# Nanobody substitutions against exodeoxyribonuclease 7 small subunit

The target was exodeoxyribonuclease 7 small subunit from Anaplasmataceae.

Target sequence: MSIHISSKFEEAMKELENIVAELESGNVPLERSVELFNKGKELHKYCDKVIKEISLHIESVDPDDKELSAKFSDD

Starting nanobody, numbered sequentially along the chain: QVQLAESGGGLVQPGGSLRLSCSASGGSGRIYYTGWYRQAPGKQRELVASITELLFETTNYADSVKGRFTISRDNVEKRVYLEMNNLKPEDTAVYYCNAISGLKSYWGQGTQVTVSS

Structure prediction before any mutation:
């Protein structure tokens, strides 16, 4: 469960970073820019929510262990 | 490794203002999230304000500070500010900067804010 959620977040962040990089490269056709922005908006909303949830708990959990490996997860 | 340093704390009278600064150094990754947290003696650390910059910038505030505190970011200097206005005694706490980069969370050492007559 938590590993699956963590993997989904990592994939979303990577995809969002790629979208931002492409948009920032300049000279992106209008149709492509609209597509990228719409996709990025959904990813942004998801990632922002996850980041906020992590930060709200001030992590009593060891964040480095959780991010580096699923040391306590069987899922 | 990202290193965070807070500054701008101090002693202020009720109704006064302070501006906290969080500066980041080190690390090779982009910082996507910066949050200001506070912890009063005997209480749990709580989120005060946060700024997230992914596709676009979003901000969030605790209800207790909404309308009085403003978080902002200086992209050039990689600093995040917390402008605190109309301060109240219940705002007294150690204020901590938190940042997220490369799926890791980093914390500063904290800066004391004391609101007292």
């Amino acid at each position: 469960m938590s590993i699956h959620i963590s993997s989904k977040f990592e994939e979303a962040m990577k995809e969002l970073e790629n979208i931002v990089a492409e948009l920032e490269s300049g000279n992106v056709p209008l149709e492509r820019s609209v597509e990228l922005f719409n996709k990025g908006k959904e990813l942004h909303k998801y990632c922002d929510k996850v980041i906020k949830e992590i930060s709200l708990h001030i992590e009593s959990v060891d964040p480095d262990d959780k991010e580096l490996s699923a040391k306590f997860s069987d899922d | 490794q990202v290193q965070l340093a807070e500054s701008g704390g101090g002693l202020v009278q009720p109704g006064g203002s302070l501006r906290l600064s969080c500066s980041a150094s080190g690390g090779s990754g982009r910082i996507y999230y910066t949050g200001w947290y506070r912890q009063a003696p005997g209480k749990q650390r709580e989120l005060v304000a946060s700024i997230t910059e992914l596709l676009f910038e979003t901000t969030n505030y605790a209800d207790s500070v909404k309308g009085r505190f403003t978080i902002s970011r200086d992209n050039v200097e990689k600093r995040v500010y917390l402008e605190m206005n109309n301060l109240k005694p219940e705002d007294t706490a150690v204020y901590y900067c938190n940042a997220i980069s490369g799926l890791k969370s980093y914390w500063g050492q904290g800066t004391q804010v004391t609101v007292s007559s």

All structures and outcomes came from a structure prediction model, and none was tested experimentally.

## CDR2 and the target surface around Asp48

Trial 1 put isoleucine in place of Thr52 and lysine in place of Leu54, both in the binder's CDR2. The pair was predicted to weaken binding relative to the parent (the best design so far, here the starting nanobody) and was discarded. Thr52 had hydrogen-bonded to target Asp48, while Leu54 had nestled among target Met13, Leu16, His44, Cys47, Asp48 and Ile51. The variant could not be placed reliably, perhaps because a charge had entered this largely nonpolar pocket.

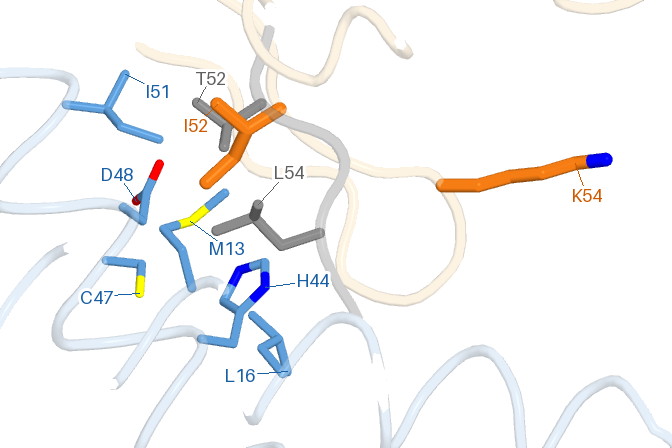
Lysine in place of Leu54 and isoleucine in place of Thr52, overlaid on the parent's pose near target Met13, His44, Asp48 and Ile51, with old side chains gray, new ones orange and target residues blue. Each close-up shows one of several predicted models, with close polar atoms joined by dashes; the text goes by what most predictions agree on, which may be fewer bonds.

Trial 2, with serine in place of Thr58 in CDR2 and arginine in place of Lys104 in CDR3, gave a predicted gain and became the parent. Thr58 had only grazed target His44 and Asp48, whereas Ser58 hydrogen-bonded to Asp48, and binder Thr52 gave up its own bond to that residue. Arg104 brushed target Leu68, where lysine had made no lasting contact. The two contributions were not separated.

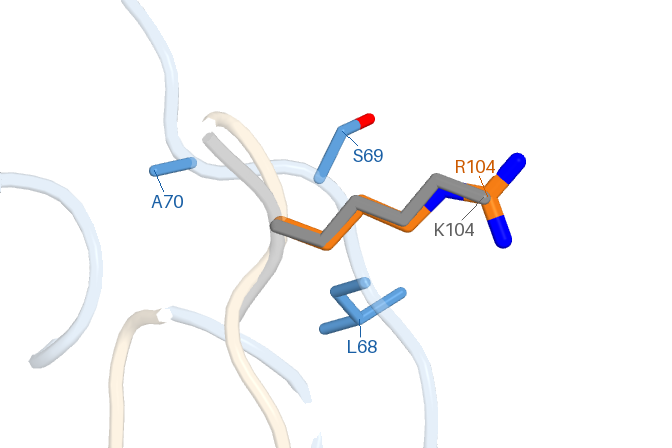
Arginine in place of Lys104 near target Leu68, Ser69 and Ala70, with the old binder overlaid on the new pose.

Trial 3 introduced arginine in place of Ser58 and, in CDR3, glutamate in place of Ser105. It underperformed badly in silico and was dropped. The model settled on no dependable complex. Arginine may have been too long for the spot where serine bonded to target Asp48, or glutamate may have been ill suited to a position bordering target Ile58, Lys66 and Leu68.

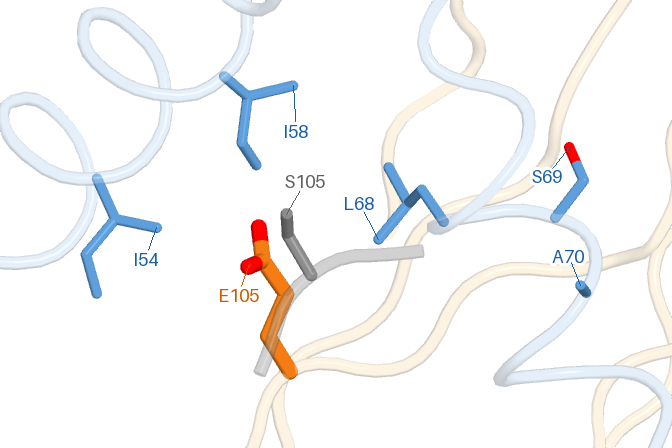
Glutamate in place of Ser105, with target Ile54, Ile58 and Leu68.

In trial 4, arginine in place of Tyr32 in CDR1 and lysine in place of Ser58 were predicted to weaken binding greatly and were not kept. Tyr32 had rested on target Met13 and Ile51, a surface suited to an aromatic ring. The variant's position was uncertain, so either change could have been responsible, but again a positive charge at binder position 58 brought no evident benefit despite the nearby target Asp48.

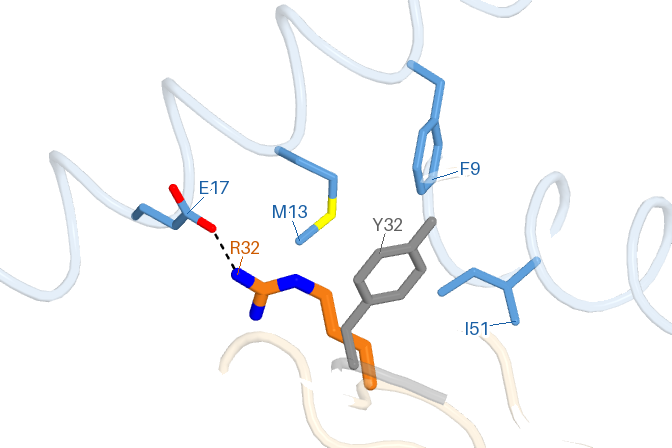
Arginine in place of Tyr32, with target Phe9, Met13, Glu17 and Ile51.

## The loops around target Ile51

Trial 5 combined phenylalanine in place of Tyr33 in CDR1 with lysine in place of Arg104. The combination was predicted to be harmless but no improvement, and the parent stayed. Phe33 lay against target Ile51 and Ser55 just as tyrosine had, suggesting that the hydroxyl was dispensable. Lys104 contacted target Glu67 instead of brushing Leu68.

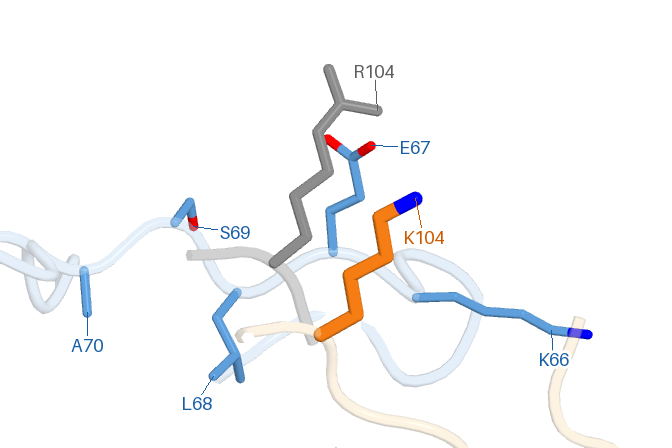
Lysine in place of Arg104, with target Lys66, Glu67 and Leu68.

Trial 6 tested isoleucine in place of Thr52 alone. It was predicted to strengthen binding and was carried forward. Having lost its hydrogen bond in trial 2, Thr52 made only glancing contact with target Asp48 and Ile51. Isoleucine, also branched but larger and nonpolar, packed against target Ile51 and Lys52, probably burying more hydrocarbon surface. This pointed to Lys54 as the liability in trial 1, although Thr52 still had its hydrogen bond in that earlier parent.

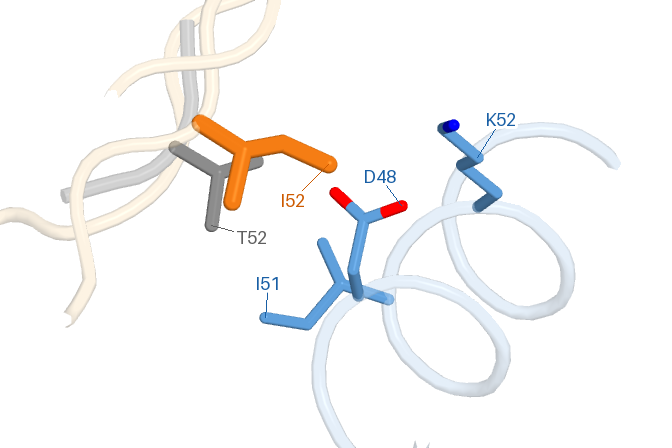
Isoleucine in place of Thr52, with target Asp48, Ile51 and Lys52.

Trial 7, leucine in place of Tyr33 with phenylalanine in place of Leu54, produced a large predicted loss and was set aside. Both new residues were hydrophobic, yet no credible binding mode emerged. Leucine may have failed to replace the flat ring against target Ile51 and Ser55, or phenylalanine may have been too bulky for the pocket between target Met13 and His44.

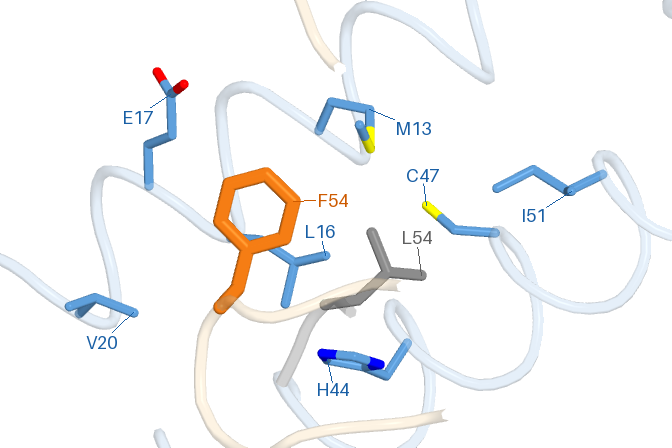
Phenylalanine in place of Leu54, with target Met13, Leu16, His44, Cys47 and Ile51.

Trial 8 placed aspartate in place of Tyr32 and glycine in place of Asn98 in CDR3. This was predicted to be very harmful, and the parent was retained. The substitutions removed the ring covering target Met13 and Ile51 and the side chain touching target Ile58, and the complex could not be modelled with confidence. Both charged replacements of Tyr32 had thus fared poorly, though neither was tested alone.

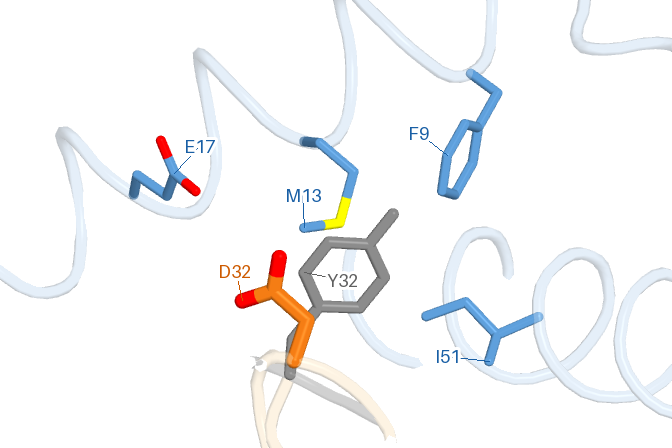
Aspartate in place of Tyr32, overlaid on the parent's pose near target Phe9, Met13, Glu17 and Ile51.

## CDR3 and the target's C-terminal segment

Trial 9 used leucine in place of Ser105 and leucine in place of Tyr106, both in CDR3. It underperformed in silico and was not adopted. Leu105 kept serine's contact with target Leu68 and also reached target Ile58, while Leu106 lost the tyrosine's light touch on target Lys66. These small differences did not readily explain the outcome.

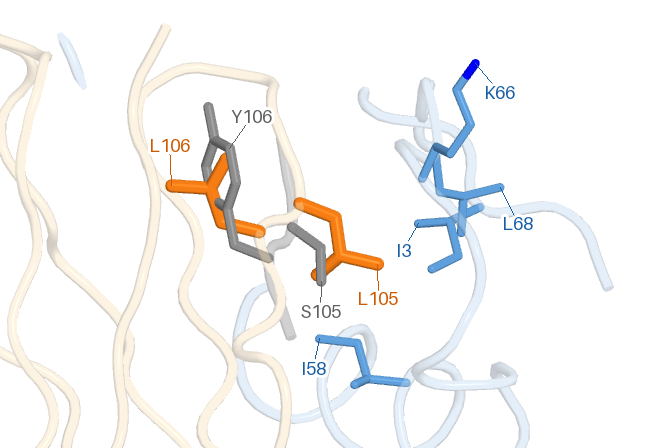
Leucine in place of both Ser105 and Tyr106, with target Ile58, Lys66 and Leu68.

In trial 10, glycine in place of Tyr106 was predicted to weaken binding and was rejected. The faint contact with target Lys66 disappeared, and binder Ser105 came away from target Leu68, although framework Leu47 gained a backbone hydrogen bond to target Glu59. Since both replacements of Tyr106 accompanied a loss, its ring may have supported the shape of CDR3 more than it gripped the target.

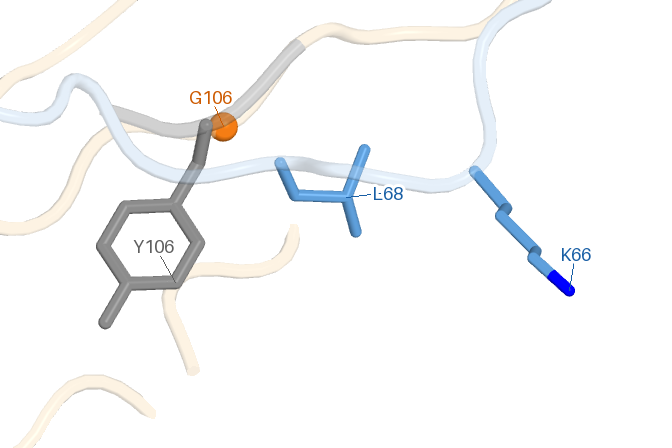
Glycine in place of Tyr106, with target Lys66 and Leu68.

Trial 11, isoleucine in place of Leu103 in CDR3, left predicted binding essentially unchanged and was not carried forward. The isomer still touched target Ile5 and Glu10 but no longer Phe72. Binder Ser105 lost contact with target Leu68, while binder Leu47 met target Glu59. The site appeared to tolerate a change in hydrophobic shape.

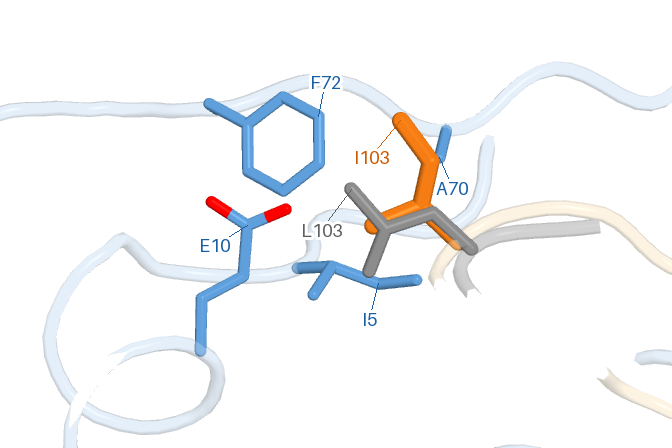
Isoleucine in place of Leu103, with target Ile5, Glu10 and Phe72.

## The hydrophobic faces of the target helices

Trial 12 paired proline in place of Leu54 with phenylalanine in place of Asn98. The result was a large predicted loss, and the parent stood. The binder shifted on the target, with Pro54 touching target Met13, Leu16 and Glu17 but no longer His44, Cys47, Asp48 or Ile51. Binder Tyr32 left target Ile51, and Tyr33 left target Ser55. Phe98 added contacts with target Ile3 and Ile54, and binder Arg30 formed a salt bridge with target Glu17, but these apparently could not make up for the disturbed core.

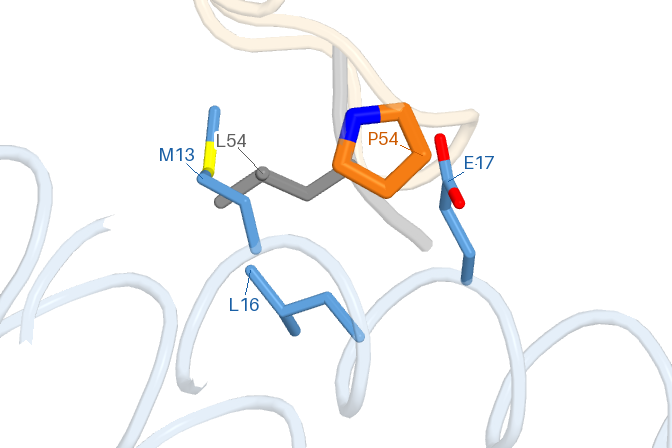
Proline in place of Leu54 near target Met13, Leu16 and Glu17, with the old binder overlaid on the new pose.

In trial 13, glycine in place of Leu54 and glutamate in place of Leu55 were predicted to be severely harmful and were discarded. Leu55 had lain against target Phe37, Gly40, Lys41 and His44, next to the pocket filled by Leu54. No trustworthy pose remained, plausibly because one substitution emptied that pocket and the other put a charge on the adjoining nonpolar surface.

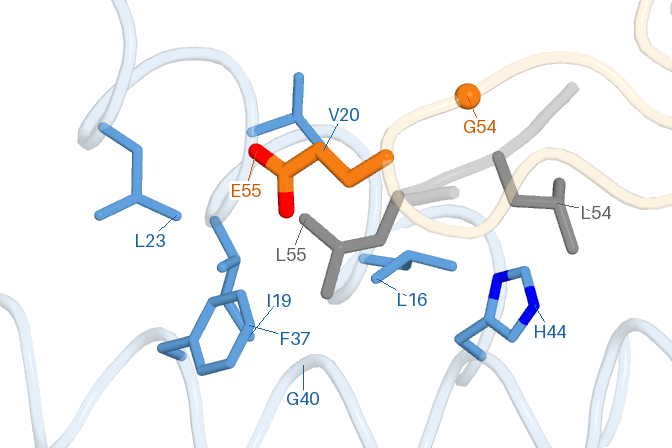
Glutamate in place of Leu55 and glycine in place of Leu54, overlaid on the parent's pose near target Leu16, Val20, Phe37 and His44.

Trial 14 carried glutamine in place of Phe56 in CDR2 and tyrosine in place of Ile100 in CDR3. It fell far short of the parent in silico and was dropped. Phe56 had covered target Phe37, Lys41 and His44, with a backbone hydrogen bond to His44, and Ile100 had touched target Ile58. The variant's placement was unreliable. Losing the Phe56 ring was a plausible cause, but a poor fit of tyrosine could not be excluded.

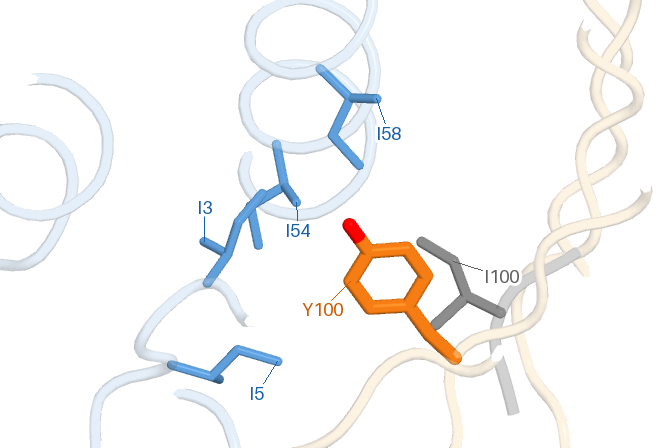
Tyrosine in place of Ile100, with target Ile3, Ile5, Ile54 and Ile58.

Trial 15, with glycine in place of Arg104 and glutamate in place of Ser105, was predicted to weaken binding sharply and was not retained. Arg104 had lightly touched target Glu67 and Leu68, and Ser105 had rested on Leu68. The model found no convincing arrangement for the variant. Making this stretch more negative may have been unfavorable near target Glu67, and glycine may also have loosened the loop.

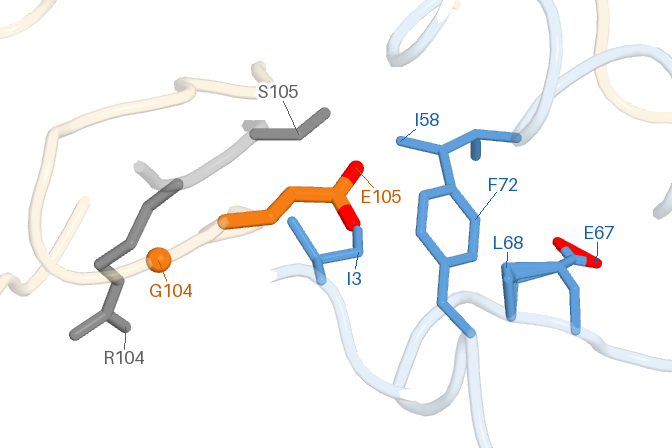
Glutamate in place of Ser105 and glycine in place of Arg104, with target Ile58, Glu67, Leu68 and Phe72.

Trial 16 introduced methionine in place of Leu55 and tryptophan in place of Ile100. It outperformed the parent in silico and replaced it. The flexible methionine kept target Phe37, Gly40 and His44, gave up Lys41 and reached Leu16 and Val20. Where isoleucine had touched only target Ile58, the broad indole spread over Ile51, Ile54, Ser55, Ile58 and Leu68. Binder Arg30 also gained a salt bridge with target Glu17. Wider nonpolar coverage probably helped, and a large ring evidently could fit at position 100.

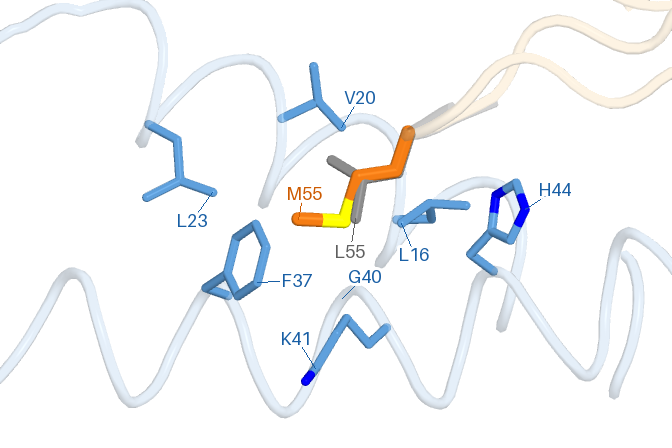
Methionine in place of Leu55, with target Leu16, Val20, Phe37, Gly40 and His44.

## The tips of the binding loops

In trial 17, serine in place of Gly29 in CDR1 was predicted to be neutral, and the parent was kept. Neither residue made lasting contact with the target, consistent with a position outside the interface. Binder Ser105 picked up a contact with target Phe72, to no apparent effect.

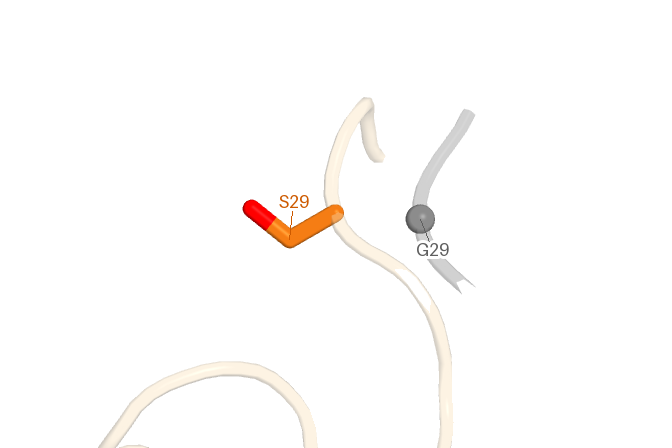
Serine in place of Gly29, with no target residue close enough to be drawn.

Trial 18 restored leucine in place of Met55 and added phenylalanine in place of Leu103. It performed about as well as the parent in silico and was not adopted. Leu55 resumed its earlier contacts and made a backbone hydrogen bond to target His44. Phe103 lay on target Phe9, Glu10 and Met13, giving up leucine's contact with Phe72 and its backbone bond to Leu68. The binder's Arg30 salt bridge also disappeared. The result hinted that Trp100 accounted for much of the gain in trial 16, unless Phe103 was compensating for the loss of methionine.

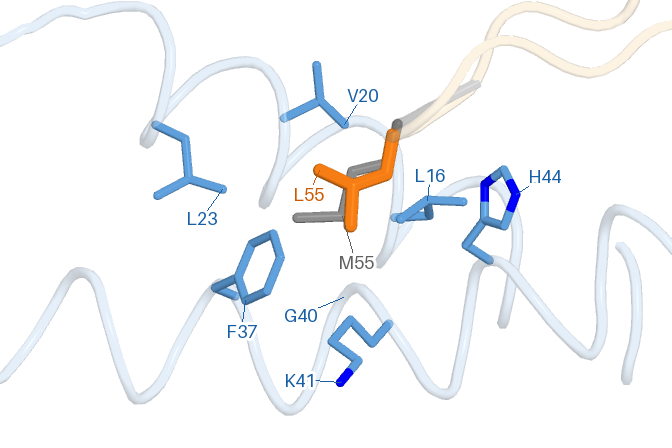
Leucine in place of Met55, with target Leu16, Val20, Phe37, Lys41 and His44.

Trial 19 put glutamine in place of Met55 and glutamate in place of Ser105. A large predicted loss followed, and the parent was unchanged. The pose could not be defined. Glutamine resembles methionine in size but brought a polar amide to the patch around target Leu16, Val20 and Phe37. Glutamate replaced a serine that had touched target Leu68 and bonded backbone to backbone with target Lys66. Every variant containing Glu105 had fared very poorly, though always alongside another substitution.

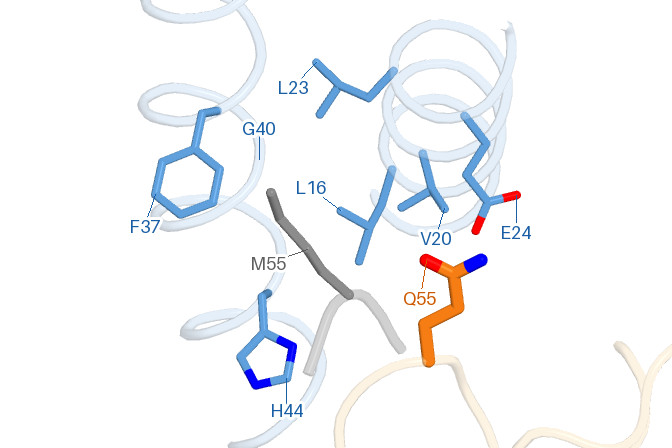
Glutamine in place of Met55, overlaid on the parent's pose near target Leu16, Val20, Phe37 and His44.

## The final design and the target's preferences

The best design was that of trial 16, carrying Ile52, Met55, Ser58, Trp100 and Arg104. It far outperformed the starting nanobody in silico, and its interface was predicted with moderate confidence.

Final sequence: QVQLAESGGGLVQPGGSLRLSCSASGGSGRIYYTGWYRQAPGKQRELVASIIELMFESTNYADSVKGRFTISRDNVEKRVYLEMNNLKPEDTAVYYCNAWSGLRSYWGQGTQVTVSS

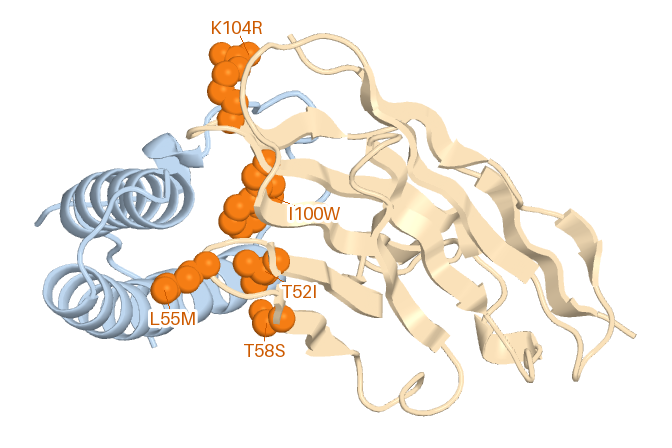
The final complex, with the target pale blue, the binder pale orange and the side chains that differ from the start as orange spheres.

The predictions favored a hydrophobic CDR2 against the target's helices: leucine at binder position 54 in the pocket lined by Met13, Leu16, His44 and Ile51, methionine or leucine at 55 beside target Phe37, and the Phe56 ring over target His44. Around target Ile51, they favored isoleucine at 52, tyrosine at 32, tyrosine or phenylalanine at 33, and tryptophan at 100 extending toward target Ile58 and Leu68. A small serine at binder position 58 supplied the hydrogen bond to target Asp48.

Along the rest of CDR3, position 103 accepted several hydrophobic shapes, and 104 took arginine or lysine, with arginine pairing with target Glu67 in the final model. Ser105 and Tyr106 were best left in place.

The predictions argued against charges at binder positions 32, 54, 55 and 58, glutamate at 105, glutamine at 55 or 56, and removal of the rings at 33 and 106. No replacement of Leu54 was favorable, even a hydrophobic one. Most of these warnings came from paired substitutions and were therefore less certain than the isolated predicted gain from Ile52 and loss from Gly106.